The starting design is a nanobody set against a retroviral-type aspartyl protease from a Nitrospirota bacterium.

Target sequence: MSTFTTRIRVSYPARPSASREIELVVDTGATLTKLPSELLADLGITPTSKKQMVLADSSIITREAGHAWIAIDGTADLVPVSFGARGEPPLLGATALEILGFVVDPIDQKLVPRPLRDK

Starting nanobody: QVQLQESGGGLVQAGGSLRLSCAASGNTFSIAVLGWYRQAPGKEREFVAGIAFGITDYADSVKGRFTISRDNAKNTVYLQMNSLKPEDTAVYYCAARLHRSTREYWGQGTQVTVSS

Numbering is sequential along each chain and follows no antibody scheme. The structures and binding effects described here are all computer predictions, with no experiment behind them.

The binder's CDR1 and CDR2 cover a target loop running from Tyr12 to Pro16 and reach the strand residues Trp69 and Leu78. Its CDR3 lies along the target strand carrying Ala76 and Asp77, pairing with it through backbone hydrogen bonds. Each variant is compared with the baseline, the best design up to that point.

## Variant 1: CDR1 and CDR2

With A32Y and F53Y, predicted binding is sharply reduced. In the baseline, the binder's Ala32 rests on the target's Trp69, and its Phe53 on Leu78. The variant has no reliable placement. Tyrosine may crowd the first site or bring an unwelcome hydroxyl to the second; the effects cannot be separated.

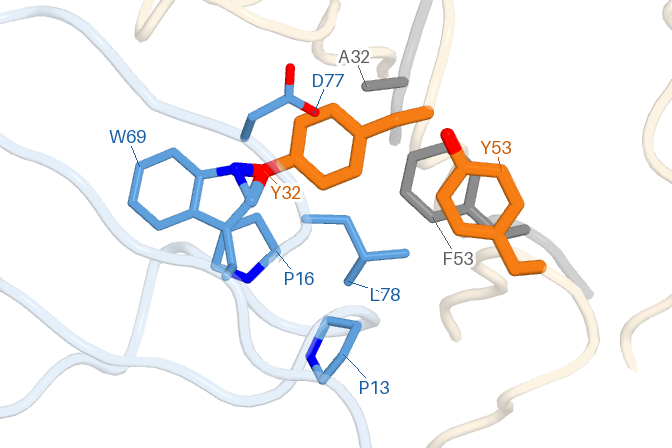
A32Y and F53Y near the target's Trp69 and Leu78, with old side chains gray, new ones orange and target residues blue. Dashes in these pictures mark polar contacts in a single prediction; the description keeps to bonds found in a majority of the models.

## Variant 2: CDR3

S101E leaves predicted binding about unchanged. The binder's Ser101 pairs backbone to backbone with the target's Ala76, whereas glutamate only grazes Trp69, Thr75 and Ala76. This hydrogen bond seems dispensable, but the baseline stays as it is.

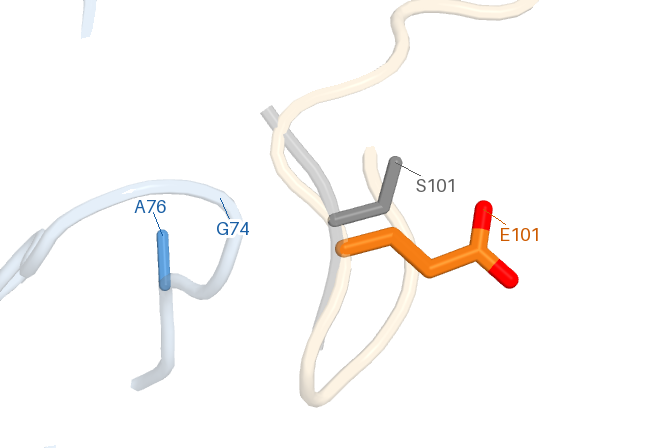
S101E beside the target's Gly74 and Ala76.

## Variant 3: CDR2

T56D is predicted to be harmless, with no gain. The binder's Thr56 has a backbone hydrogen bond to the target's Tyr12, while aspartate just brushes Tyr12 and Ala14. The binder's Arg100 also comes near the target's like-charged Arg114. Neither shift has an evident cost, and the change is not kept.

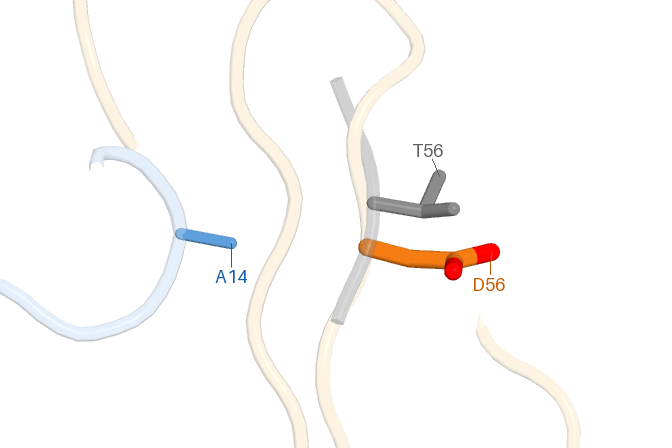
T56D beside the target's Ala14.

## Variant 4: CDR1 and CDR2

The variant with A32L and G50R is predicted to bind much more weakly. The binder's Ala32 sits against the target's Trp69, and its Gly50 lightly touches Ala14. No convincing complex emerges after the changes. Both replace a tiny residue with a large one, so crowding at either site is plausible.

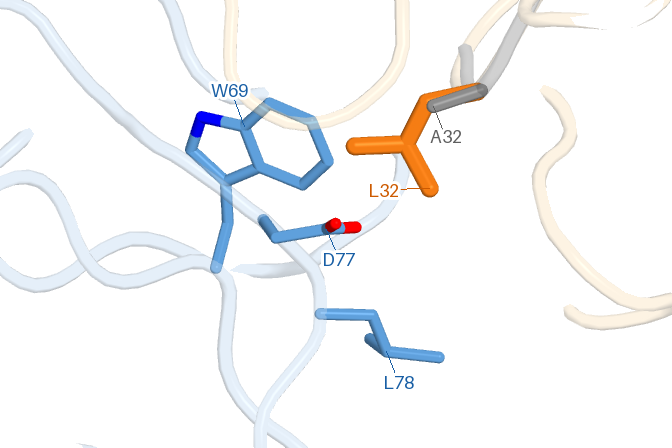
A32L, superposed on the earlier design's pose, with the target's Trp69, Asp77 and Leu78.

## Variant 5: CDR1 and CDR3

V33M with S101M underperforms in silico. The binder's Val33 nestles among the target's Ala14, Pro16 and Trp69, and its Ser101 pairs with Ala76. The variant's position is uncertain. A long, flexible methionine may fit the valine's niche poorly, though the other change could also be responsible.

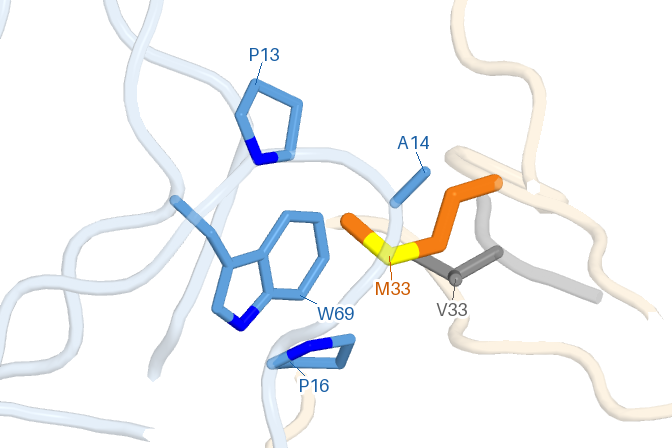
V33M among the target's Pro13, Ala14, Pro16 and Trp69.

## Variant 6: CDR2 and CDR3

Together, D57V and L98Q are predicted to be harmful. The binder's Asp57 leans on the target's Tyr12 and forms a salt bridge with Arg15, while its Leu98 only skims Trp69 and Ala76. Valine cannot make that bridge, but without a dependable model of the complex the cause remains open.

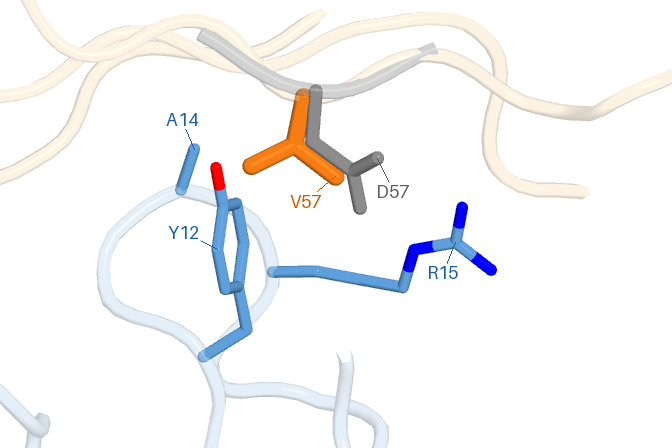
D57V, superposed on the earlier design's pose, with the target's Tyr12, Ala14 and Arg15.

## Variant 7: CDR2

F53W with D57S comes out about level in the prediction and is not adopted. Tryptophan keeps the contact with the target's Leu78 and adds His67. Serine gives up the Arg15 salt bridge and lies against Tyr12 and Ala14. The binder's Arg100 also loses its hydrogen bonds to the backbone of the target's Glu98 and Ile99. The bridge is apparently not essential, although the larger ring may be compensating.

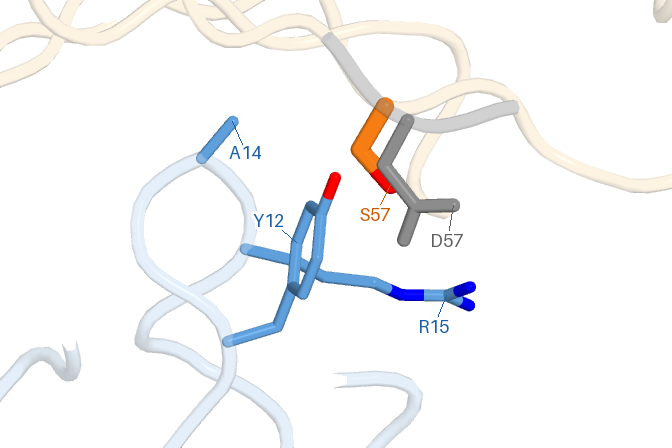
D57S beside the target's Tyr12, Ala14 and Arg15.

## Variant 8: CDR3

Predicted binding is reduced by R100T with S101Y. Both original residues pair with the backbone of the target's Ala76, and the arginine also reaches Glu98, Ile99 and Leu116. The variant cannot be placed with confidence. Either replacement might disturb the way CDR3 follows the strand.

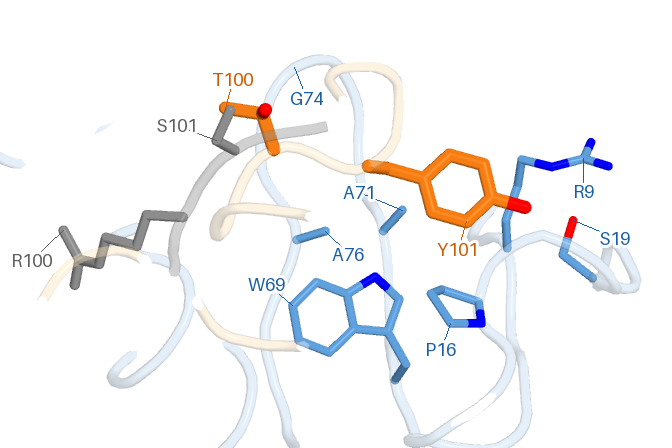
R100T and S101Y, superposed on the earlier design's pose, with target residues including Trp69, Gly74 and Ala76.

## Variant 9: CDR3

R100I comes out behind in the prediction. Isoleucine retains the pairing with the target's Ala76 and the contact with Leu116, and adds packing and a backbone hydrogen bond to Asp77. It cannot reproduce arginine's bonds to the target's Glu98 and Ile99, but variant 7 loses those without harm. The contacts give no clear explanation.

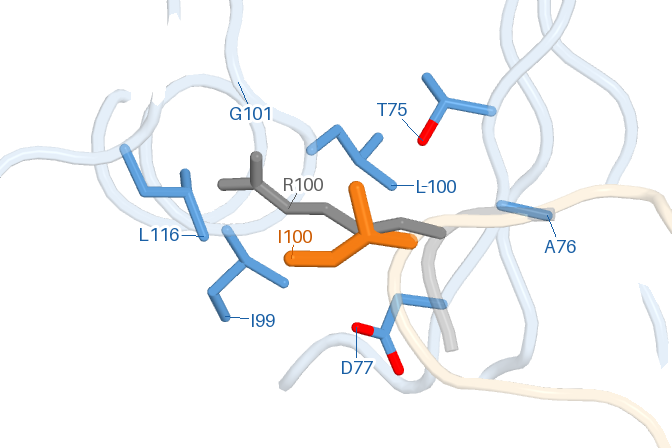
R100I near the target's Ala76, Asp77, Ile99 and Leu116.

## Variant 10: CDR2 and CDR3

G50A with R100K is predicted to bind more weakly, and its placement is unreliable. Alanine adds a methyl group close to the target's Ala14. Lysine keeps the charge but lacks the guanidinium group with which arginine reaches the target's backbone. Either of these modest changes could be the cause.

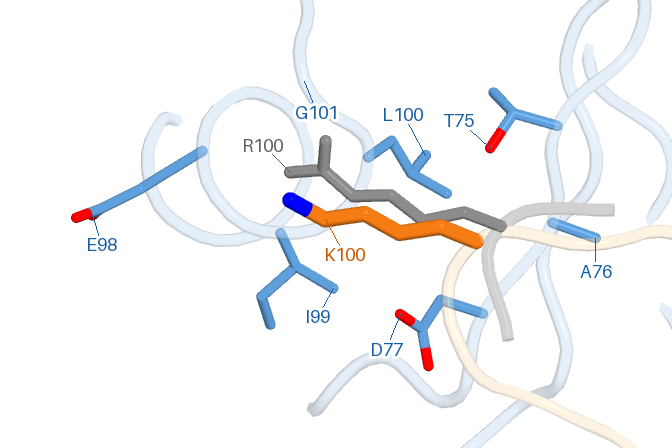
R100K near the target's Ala76, Asp77, Glu98 and Ile99.

## Variant 11: CDR1 and CDR2

L34M with A52L outperforms in silico, and both enter the baseline. The binder's residue 34 makes no lasting target contact in either form. Its Ala52 touches only the target's Pro13, whereas leucine spans Pro13, Trp69 and Leu78. Filling this hydrophobic patch is the likely benefit, though neither change is tested alone. The Arg100 bonds to the target's Glu98 and Ile99 disappear again.

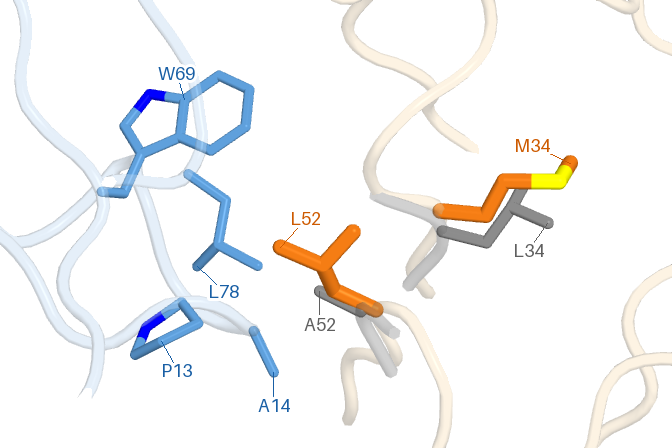
A52L and L34M, with the target's Pro13, Ala14, Trp69 and Leu78.

## Variant 12: CDR3

R97P is predicted to be very harmful. The binder's Arg97 rests against the target's Pro16, and the proline variant finds no credible pose. Proline lacks a backbone NH and restricts the chain, so it may distort the base of CDR3.

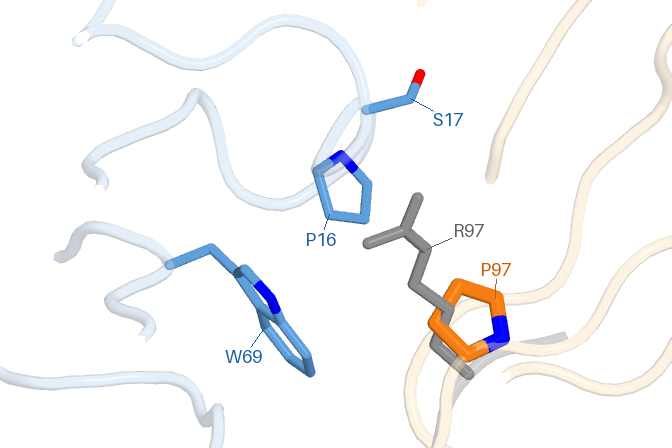
R97P near the target's Pro16, Ser17 and Trp69.

## Variant 13: CDR2

D57Y falls far behind in the prediction. The binder's Asp57 fits against the target's Tyr12 and Arg15, forming a salt bridge with the latter; with tyrosine, the pose becomes uncertain. Since serine is tolerated here in variant 7, bulk is a likelier problem than lost charge alone.

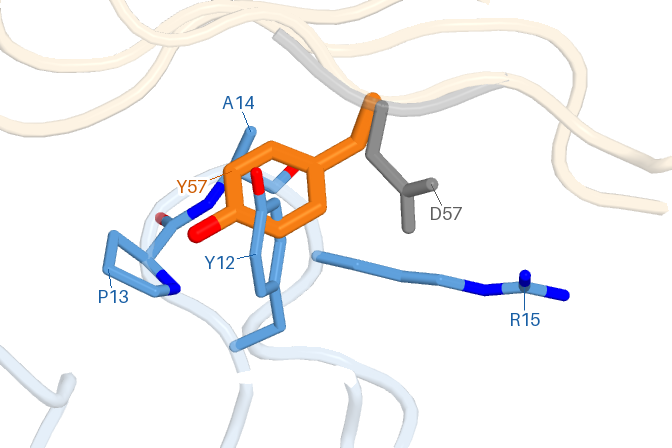
D57Y, superposed on the earlier design's pose, with the target's Tyr12 through Arg15.

## Variant 14: CDR1 and CDR2

With V33D and F53I, predicted binding is reduced. Aspartate gives up valine's contacts with the target's Ala14 and Pro16 and only grazes Pro13. Isoleucine hardly reaches Leu78, which phenylalanine covers. A hydrogen bond from the binder's framework Tyr37 to the target's Ser17 also goes. Both changes thin the hydrophobic contact, and either may contribute.

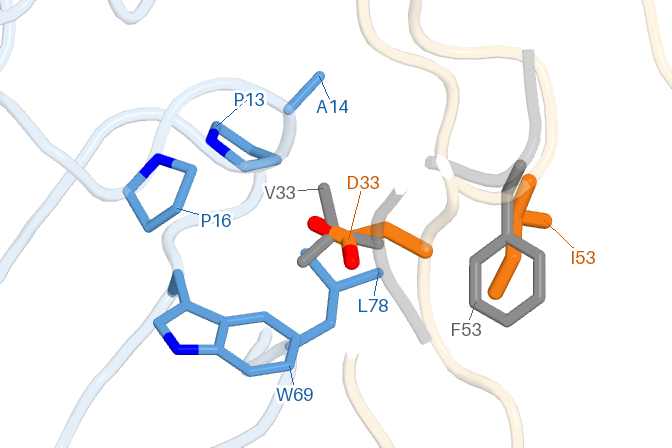
V33D and F53I near the target's Pro13, Ala14, Pro16 and Leu78.

## Variant 15: CDR1

V33G underperforms in silico. Glycine loses the contacts with the target's Ala14 and Pro16, and the binder's Tyr37 again lets go of Ser17. The binder's Arg97 gains contact with Trp69 and a hydrogen bond to the Pro13 backbone, apparently too little to compensate. This single change suggests that valine's nonpolar side chain matters.

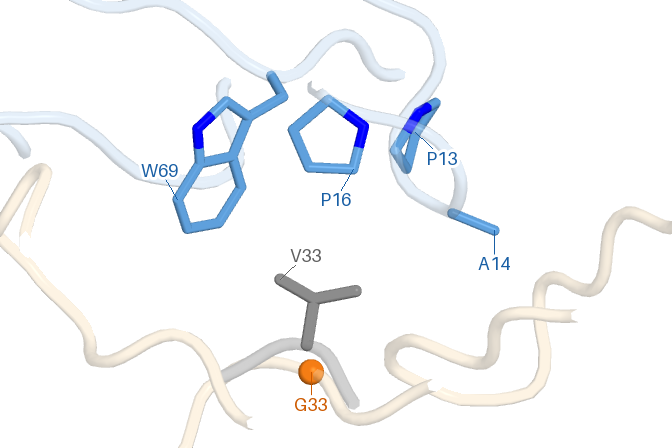
V33G among the target's Pro13, Ala14, Pro16 and Trp69.

## Variant 16: CDR3

R100G is predicted to be helpful and joins the baseline. Glycine keeps the backbone hydrogen bonds to the target's Ala76 and Asp77, while dropping one to Thr75 and the contact with Leu116. The binder's Thr102 gains a hydrogen bond to the backbone of the target's Gly74. Glycine's flexibility may let CDR3 settle along the strand, which stiff, branched isoleucine might hinder.

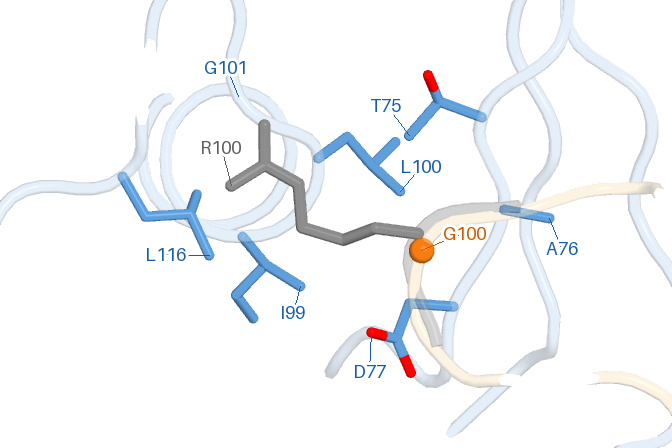
R100G near the target's Thr75, Ala76, Asp77 and Leu116.

## Variant 17: CDR3

G100Q with S101F is predicted to bind far more weakly. Glutamine preserves the bonds to the target's Ala76 and Asp77 and adds one to the Ile99 backbone. Phenylalanine loses serine's pairing with Ala76 and merely brushes Trp69, Gly74 and Ala76. That pairing is lost harmlessly in variant 2, so the ring's bulk or the removal of glycine may matter more.

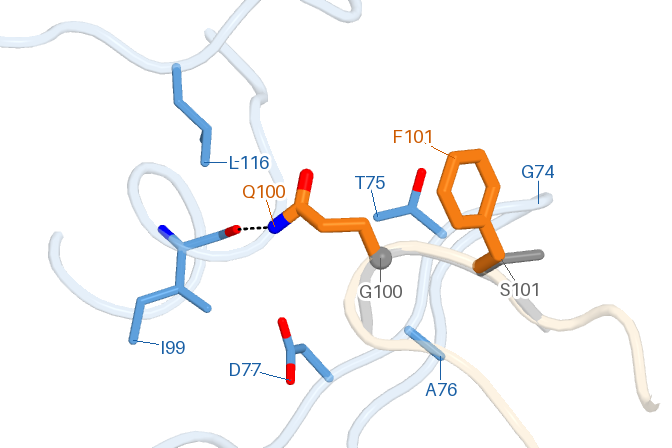
G100Q and S101F near the target's Gly74, Ala76, Asp77 and Ile99.

## Variant 18: CDR3

Predicted binding is improved by R97Y with T102V, and both are carried forward. Tyrosine takes over arginine's contact with the target's Pro16, and aromatic rings generally sit well against proline. Valine keeps the backbone pairing and packing with Gly74, gives up threonine's additional hydrogen bond there, and adds contact with Thr75. Better nonpolar fit at either site could explain the gain.

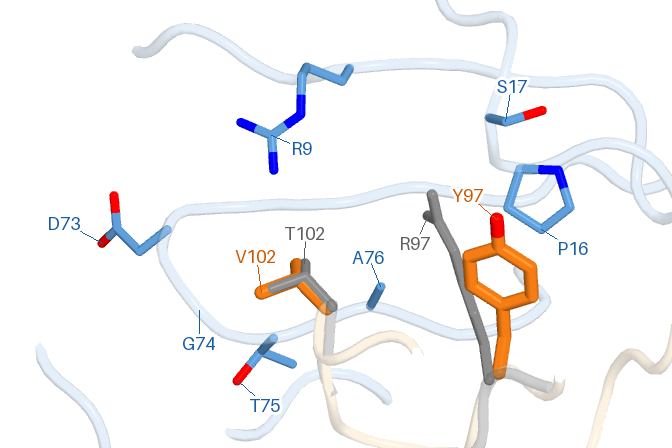
R97Y and T102V near the target's Pro16, Ser17, Gly74 and Thr75.

## Variant 19: CDR3

V102W underperforms badly in silico. Like valine, tryptophan pairs with the backbone of the target's Gly74 and lies against Gly74 and Thr75. The contacts therefore do not explain the drop, though the large ring may be hard to accommodate.

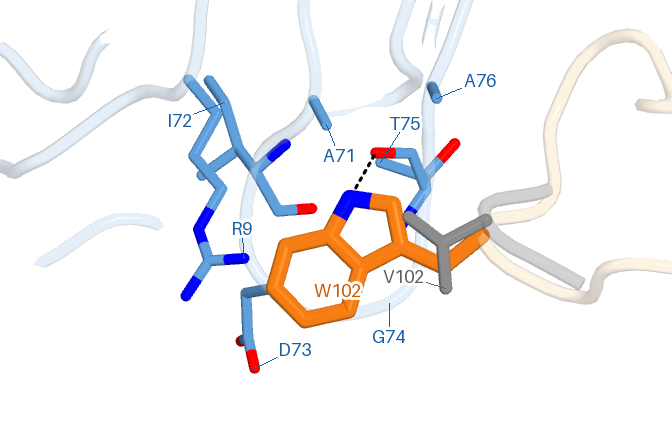
V102W near the target's Asp73, Gly74 and Thr75.

## The final design

The best design overall is variant 18, which carries L34M, A52L, R97Y, R100G and T102V. It is predicted to bind much more tightly than the starting nanobody, and its interface is modelled with confidence.

Final sequence: QVQLQESGGGLVQAGGSLRLSCAASGNTFSIAVMGWYRQAPGKEREFVAGILFGITDYADSVKGRFTISRDNAKNTVYLQMNSLKPEDTAVYYCAAYLHGSVREYWGQGTQVTVSS

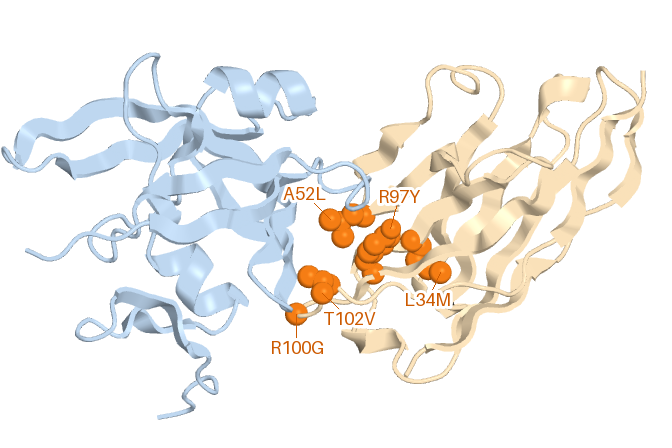
The final complex, with the target pale blue, the binder pale orange and side chains that differ from the start as orange spheres.

## What the target wants

The predictions favor close nonpolar cover of the target's Pro13, Ala14, Pro16, Trp69 and Leu78. In the binder, this comes from alanine at 32, valine at 33, leucine at 52, an aromatic ring at 53 and tyrosine at 97. The support for Val33 is direct, while the others are changed only in pairs or, at 97, alone only to proline.

Along the target's Gly74 to Asp77, the predictions favor backbone pairing by compact CDR3 residues: glycine at 100, serine at 101 and valine at 102, with the binder's His99 hydrogen bonding to Asp77. On the other side, the binder's Asp57 meets the target's Arg15, and its Tyr37 meets Ser17. A small polar residue seems to suit 57 even without the salt bridge, and 56 and 101 each tolerate an acidic one.

The predictions argue against glycine at 33, tyrosine at 57, proline at 97, isoleucine at 100 and tryptophan at 102. Paired changes also cast doubt on enlarging 32 or 50, on methionine or aspartate at 33, and on large hydrophobic residues at 101. Extra bulk appears useful only where there is a hydrophobic gap to fill, as at 52.